# Fitting a minibinder to the helices of ClpS

A patch of leucine, isoleucine and valine with charged and polar residues around it poses a chemical problem: a binder has to cover the greasy part while keeping the polar groups satisfied. That is the site here, on the ATP-dependent Clp protease adaptor ClpS from Armatimonadota. Every structure and binding outcome below comes from prediction, and none has been measured.

The target sequence: MSRVSFTSAPGIAPGILEQISEMGDPGWKVTVYDNSKNTYQEVILILVAATNCSVDEAYCEAWEIDHYGQCIVHRADQEECERVRDIIATIGIRAVAEPELGE

The starting design, a 94-residue minibinder: DEEAEEIRQKVREKFEESDLDEEEADRIIDELIDFVFELSGASPEQARNLADVLKEMLKEMYREFKDREDFVEEMIPLMITAYRILIALKENQQ

The two are predicted to dock like this:
């Protein structure tokens, strides 16, 4: 048998890693909903400003909001998602920050 | 509000000439973006990505509109929205 290396994952017990994965803190998401008042340009600007995404990503998200009525535009912890939600709401578009796992 | 009216007036004043070529329009767009950033008190570092996207967006809009009056009327609400976004970024420290 060749030597066995433990340098890549020392100190992590298998059961603890699996428990953390299963119980892990739920991530949060920010969902933006369509409205008839804002233009594509306004939505693109707010998405870039609030989530620091690329302009290409913002265009795609704006298309999904327009075409499907909504889009998840950000995934992060609660504090970050609430901050992003508040910034997006500035232009009068509906944004919701909530846990992604439901509870 | 008072700042939105200042922005509206400034944009209209800068674009009242009907004979602006593309180079002059680009310069005016840059000046108006600077004006809005200064009015908001946001630093370029806080909102550089927004400024870059707004600049390119306005330049593309200018080339696409047949009528400068129509461009100005579409530019004004976008500039006011950009101002409000900048205020929101400052208040949320991002």
């Amino acid at each position: 048998m060749s030597r066995v290396s433990f340098t890549s994952a020392p100190g992590i017990a298998p059961g603890i890693l699996e428990q953390i994965s299963e119980m892990g803190d739920p991530g949060w998401k920010v969902t933006v909903y369509d409205n008839s008042k804002n233009t594509y340009q306004e939505v693109i600007l707010i998405l870039v400003a609030a989530t620091n995404c690329s302009v290409d990503e913002a265009y795609c998200e704006a298309w999904e909001i327009d075409h499907y009525g909504q889009c998840i535009v950000h995934r992060a912890d609660q504090e970050e998602c609430e901050r992003v939600r508040d910034i997006i709401a500035t232009i009068g578009i509906r944004a919701v920050a909530e846990p992604e796992l439901g509870e | 509000d008072e700042e939105a009216e200042e922005i509206r007036q400034k944009v209209r004043e800068k674009f009242e000439e009907s004979d602006l070529d593309e180079e002059e329009a680009d310069r005016i767009i840059d000046e108006l973006i600077d004006f809005v950033f200064e009015l908001s008190g946001a630093s370029p570092e806080q909102a550089r990505n927004l400024a870059d996207v707004l600049k390119e967006m306005l330049k593309e809009m200018y080339r696409e509109f047949k009528d400068r009056e129509d461009f100005v009327e579409e530019m004004i609400p976008l500039m006011i929205t950009a101002y409000r976004i900048l205020i929101a970024l400052k208040e949320n420290q991002q």

The binder meets the target with its helices 3 and 4. In each round, a script makes a pair of swaps in the parent, the best design so far.

## 1. What do L54D and L78K do?

Binder L54, in helix 3, rests on target L45, while L78, in helix 4, touches target Q41, E42 and L45. Computed binding drops sharply, and the starting design remains the parent.

The variant has no reliable pose from which to read contacts. Putting charges beside the target's greasy L45 is probably costly, though either swap could be responsible.

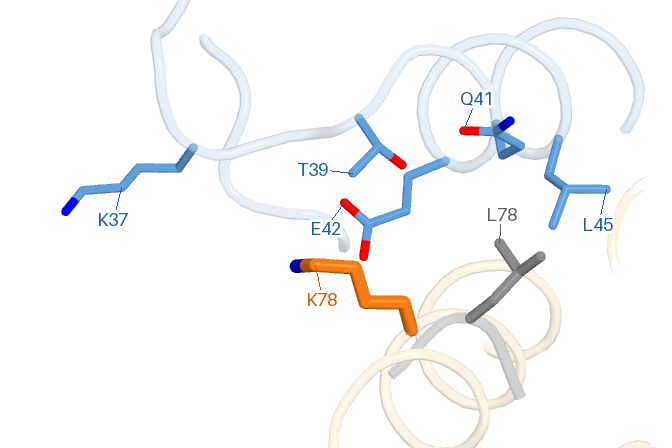
L78K near target Q41, E42 and L45, with the variant laid onto the parent's pose; the old side chain is gray, the new one orange and the target's residues blue. Only one of the repeated predictions is pictured each time, with dashes for its possible hydrogen bonds; the description keeps to bonds found in a majority of the models.

## 2. How do M57L and P77R fare?

Binder M57, in helix 3, lies against target Q41, I44 and L45. P77, in helix 4, only grazes target E42. Computed binding goes up, and both swaps carry forward.

L57 keeps methionine's partners. R77 forms a salt bridge with target E42 and a hydrogen bond to the backbone of K37, and binder M61 now reaches target Q41. Arginine's long reach and positive charge are the likelier explanation, but the leucine may contribute.

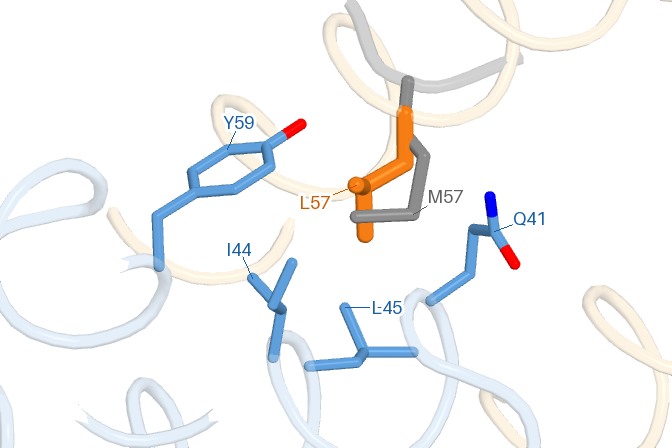
M57L beside target Q41, I44, L45 and Y59.

## 3. What about A88M with N92V?

Late in helix 4, binder A88 touches target T90 and N92 touches target I87. The pair lowers computed binding, so the parent stays.

M88 adds contact with target I87, but V92 has no steady partner. Valine may be too short for this spot, and it suits a helix only modestly.

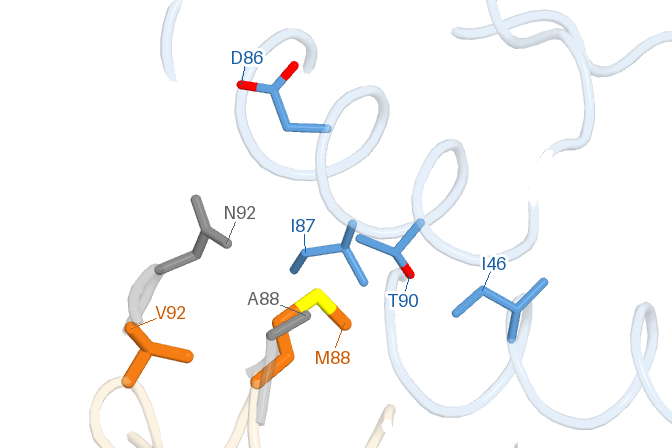
A88M and N92V with target I46, D86, I87 and T90.

## 4. What happens with V53Y and L54I?

These helix 3 neighbours cover hydrophobic residues: binder V53 meets target V48 and V55, and L54 meets L45. Computed binding falls a long way, and neither swap is kept.

Y53 lies against target I44, L45 and V55, and I54 still touches L45. However, binder L57 loses target I44, and R77 loses its backbone hydrogen bond. The large ring may displace its neighbours, or isoleucine's branching may fit poorly.

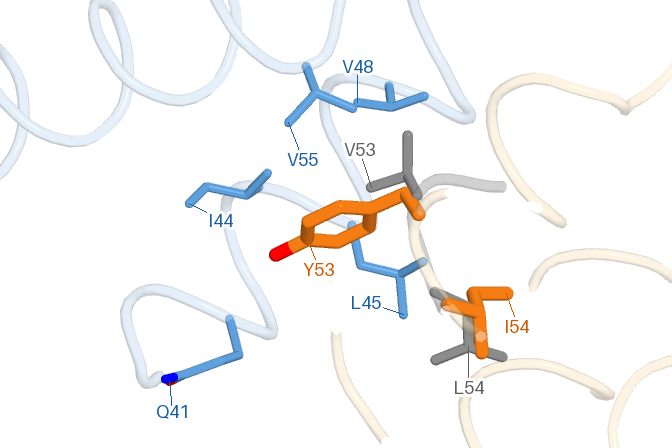
V53Y and L54I among target Q41, I44, L45, V48 and V55.

## 5. Where do N49Q and L78K lead?

In the parent, binder N49 in helix 3 hydrogen-bonds to target N52, and L78 sits against target Q41 and E42. The result is a steep decline in computed binding, and the variant is dropped.

Q49 touches target V48 and bonds to the backbone of C53, while K78 makes a salt bridge with E42. Yet binder L57, M61 and R77 all lose packing. The new polar contacts apparently cannot make up for a disturbed fit.

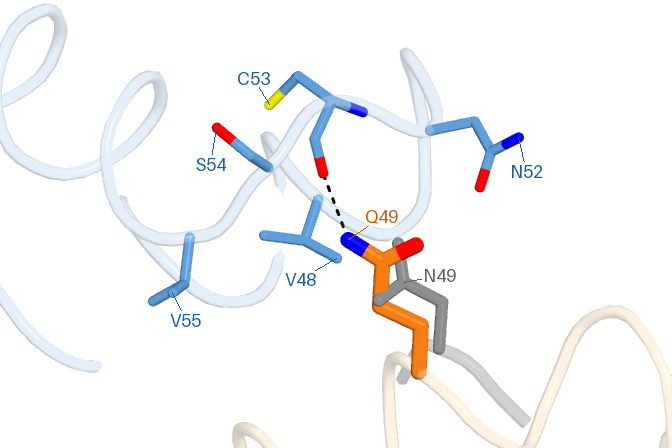
N49Q near target V48, N52, C53, S54 and V55.

## 6. What comes of L57N and Q93T?

Binder L57 covers target Q41, I44 and L45, whereas Q93, in the tail, has no lasting contact. Computed binding goes down heavily, leaving the parent in place.

N57 retains only target Q41, and T93 remains unengaged. The likely cause is the small polar amide abandoning target I44 and L45, which both methionine and leucine cover.

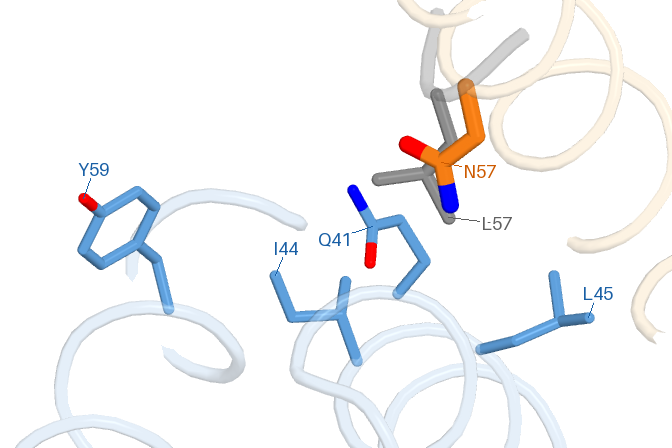
L57N beside target Q41, I44, L45 and Y59.

## 7. What do L50A and N92H change?

Binder L50, in helix 3, contacts target L45 and A49, and N92 contacts target I87. Computed binding rises, making this variant the new parent.

A50 only skims its old partners, but H92 spreads across target R83, D86 and I87. A polar ring plausibly suits this mix of charged and greasy side chains better than asparagine or valine does. Trimming position 50 might also help the helices settle.

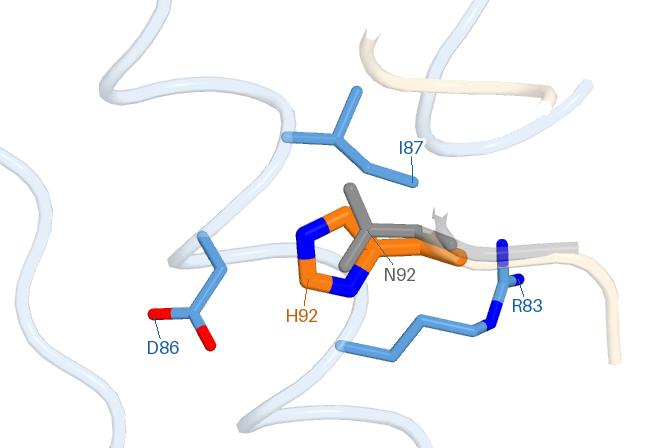
N92H against target R83, D86 and I87.

## 8. How does the design take L78S and I85L?

Both sit in helix 4, binder L78 against target Q41 and E42, and I85 against target L45, I46 and I91. Computed binding plunges, and the swaps are discarded.

No dependable pose emerges. Serine removes most of a hydrophobic side chain, and leucine changes the shape of a central one, so either could unseat the helix.

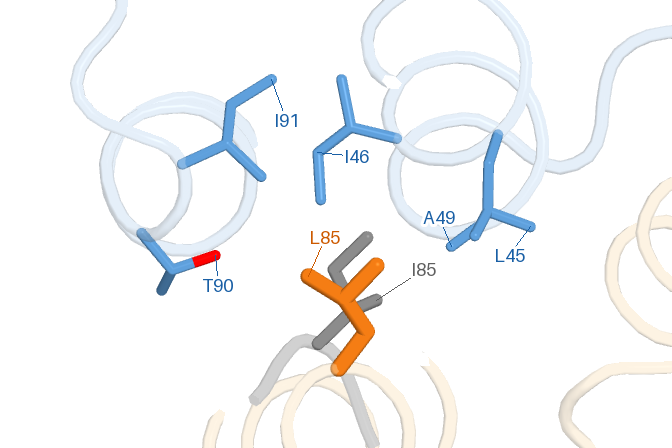
I85L with target L45, I46, A49, T90 and I91.

## 9. What follows from I85W and L89W?

Binder I85 meets target L45, I46 and I91, and one turn along, L89 meets target A49 and I87. Here computed binding suffers a large loss, and the parent stands.

W85 shifts to target L45, V48 and A49, leaving I46 and I91. W89 finds no stable contact, and binder A88 loses target T90. Two tryptophans are probably more than this surface can accommodate.

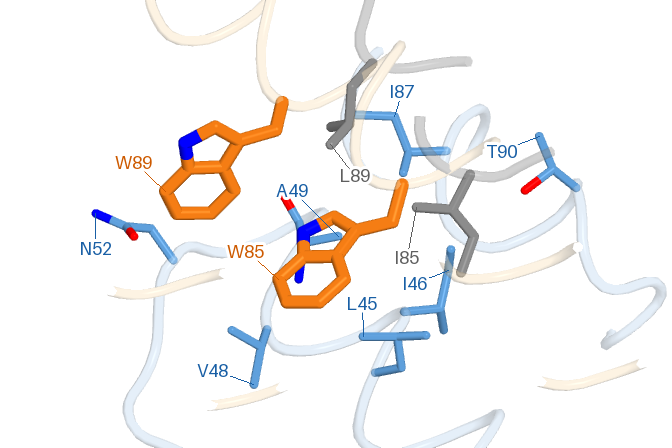
I85W and L89W near target L45, I46, V48, A49, I87 and T90.

## 10. What is the effect of E60M and R77D?

Binder E60, in helix 3, hydrogen-bonds to target Y59, while R77 holds target E42 and the K37 backbone. Computed binding goes down, so neither swap survives.

M60 touches target Q41 instead, and D77 hardly reaches E42. Aspartate cannot replace arginine's bonds and places one negative charge near another, which likely accounts for some of the loss.

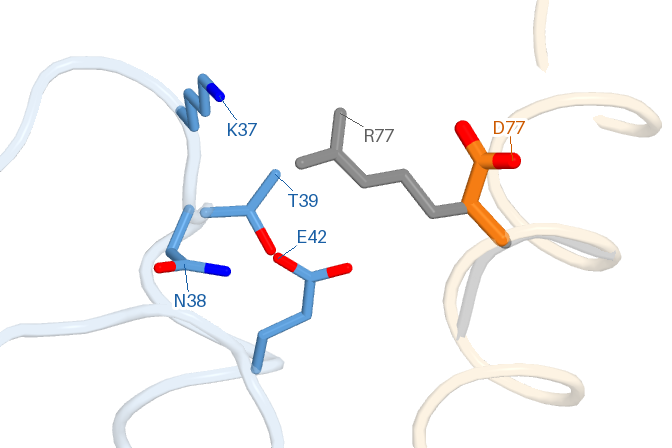
R77D near target K37, N38, T39 and E42.

## 11. And E56G with R77A?

Binder E56, in helix 3, just brushes target V55, and R77 has its links to target E42 and K37. Again computed binding declines, and the parent is retained.

G56 makes no steady contact, and A77 only grazes target E42. This suggests that losing arginine's bonds matters even without charge repulsion, although glycine could also loosen helix 3.

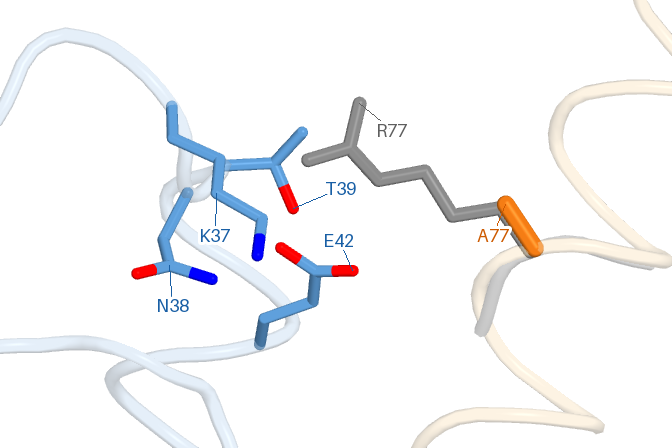
R77A near target K37, N38, T39 and E42.

## 12. What do L78Y and A82E bring?

Binder L78 leans on target Q41 and E42, and A82, a turn further along helix 4, lightly touches target L45. Computed binding ends up far lower, and the pair is set aside.

Y78 gains a hydrogen bond to target T39, but binder L57 loses target I44 and L45. E82 brings a charge near L45 while scarcely touching it. Extra bulk or poorly solvated charge may be pushing helix 3 away.

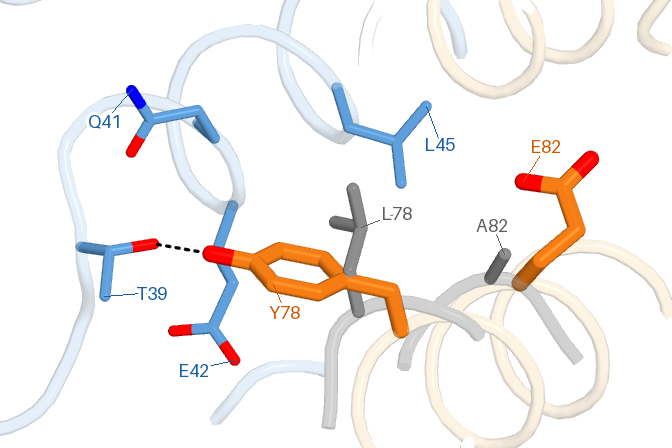
L78Y and A82E with target T39, Q41, E42 and L45.

## 13. How do N49L and L54R play out?

Binder N49 bonds to target N52, and L54 lies on target L45. A big fall in computed binding follows, and the parent is unchanged.

L49 gives up the hydrogen bond. R54 still touches target L45, but binder V53 no longer does, and L57 loses target Q41. Arginine's charge probably sits badly in this greasy spot, though the lost bond may matter too.

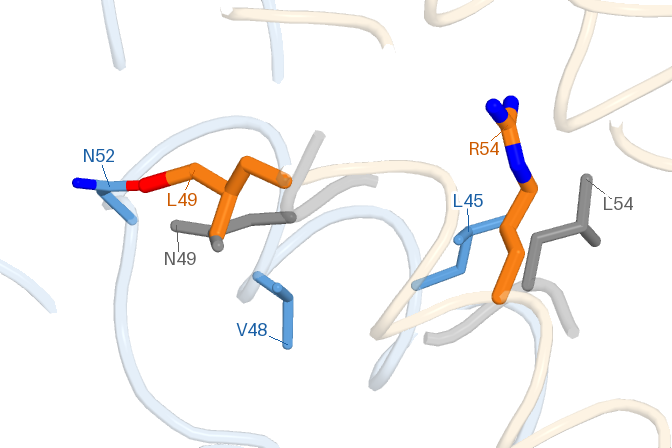
L54R and N49L near target L45, V48 and N52.

## 14. What about N49K and F65I?

Along helix 3, binder N49 bonds to target N52, and F65 has only a glancing contact with target Q41. Computed binding holds about level, and the parent stays.

K49 lies against target N52 and bonds to its backbone, while I65 has no steady contact. One polar link seemingly stands in for another.

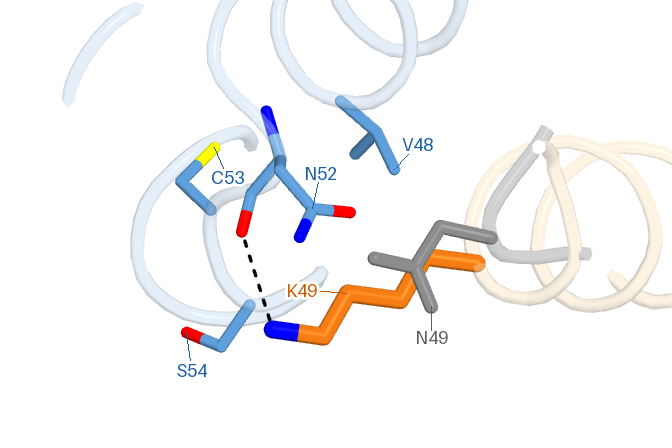
N49K beside target V48, N52, C53 and S54.

## 15. What happens with E74S and I85V?

In helix 4, binder E74 skims target T39, and I85 contacts target L45, I46 and I91. There is little change in computed binding, and the swaps are not adopted.

S74 has no regular partner, V85 keeps only target I46, and binder L54 loses target L45. The contacts do not explain why this costs so little, though valine does preserve isoleucine's branching.

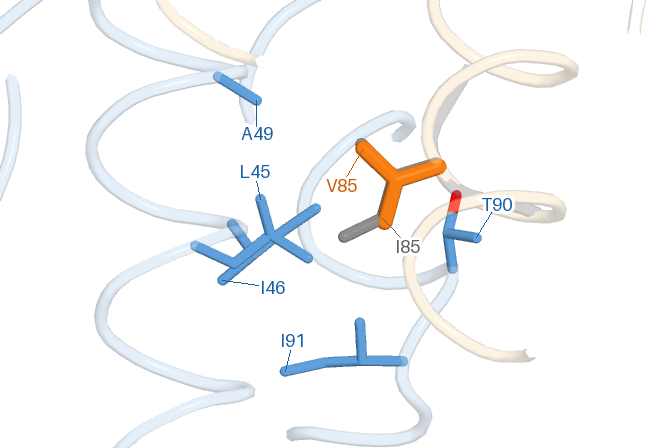
I85V with target L45, I46, A49, T90 and I91.

## 16. Where do F65L and E74T lead?

Binder F65 and E74 make only faint contact, with target Q41 and T39 respectively. Computed binding stays about the same, as does the choice of parent.

Neither new residue engages the target steadily, and binder E60 loses its bond to target Y59. All of these interactions appear to be peripheral.

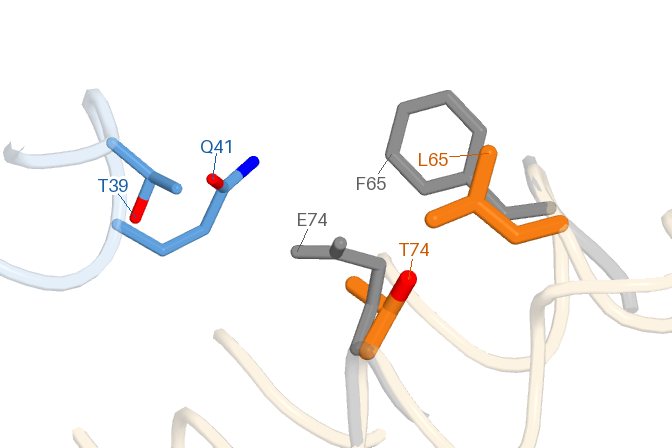
E74T and F65L near target T39 and Q41.

## What this target wants

The best design comes from round 7. It carries L50A, M57L, P77R and N92H, and its computed binding is far above that of the start, with a confidently predicted interface.

The final sequence: DEEAEEIRQKVREKFEESDLDEEEADRIIDELIDFVFELSGASPEQARNAADVLKELLKEMYREFKDREDFVEEMIRLMITAYRILIALKEHQQ

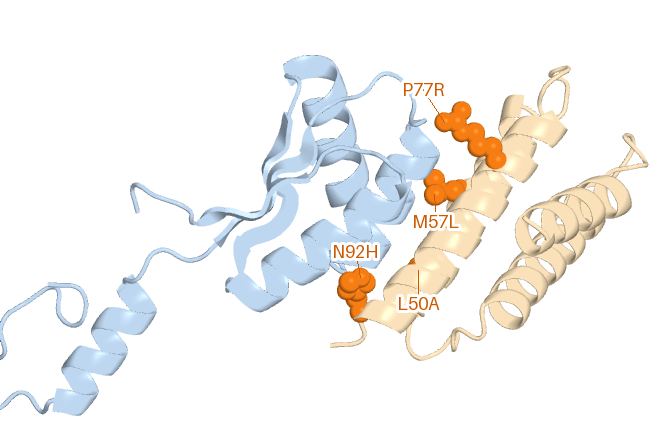
The final complex, with the target pale blue, the binder pale orange and the side chains that differ from the start as orange spheres.

The predictions favor medium-sized aliphatic side chains over the target's hydrophobic patch. Binder V53, L54 and L57 converge on target L45, while I85 and L89 extend the cover across target I46, I91, A49 and I87. Valine also appears tolerable at binder position 85. Leucine looks worth keeping at 78, since every variant replacing it does far worse, though always alongside another swap.

Around the rim, the predictions favor polar partners: binder R77 and T81 for target E42, and H92 for target R83, D86 and I87. Binder position 49 can reach target N52 with asparagine or lysine, position 50 can be small, and 65 and 74 seem permissive.

They disfavor charges at binder positions 54, 78 and 82, a small polar residue at 57, large aromatics at 53, 78, 85 and 89, and giving up R77. Because the swaps come in pairs, each warning is an inference. In these models, a new hydrogen bond or salt bridge does not rescue a design whose hydrophobic packing is disturbed.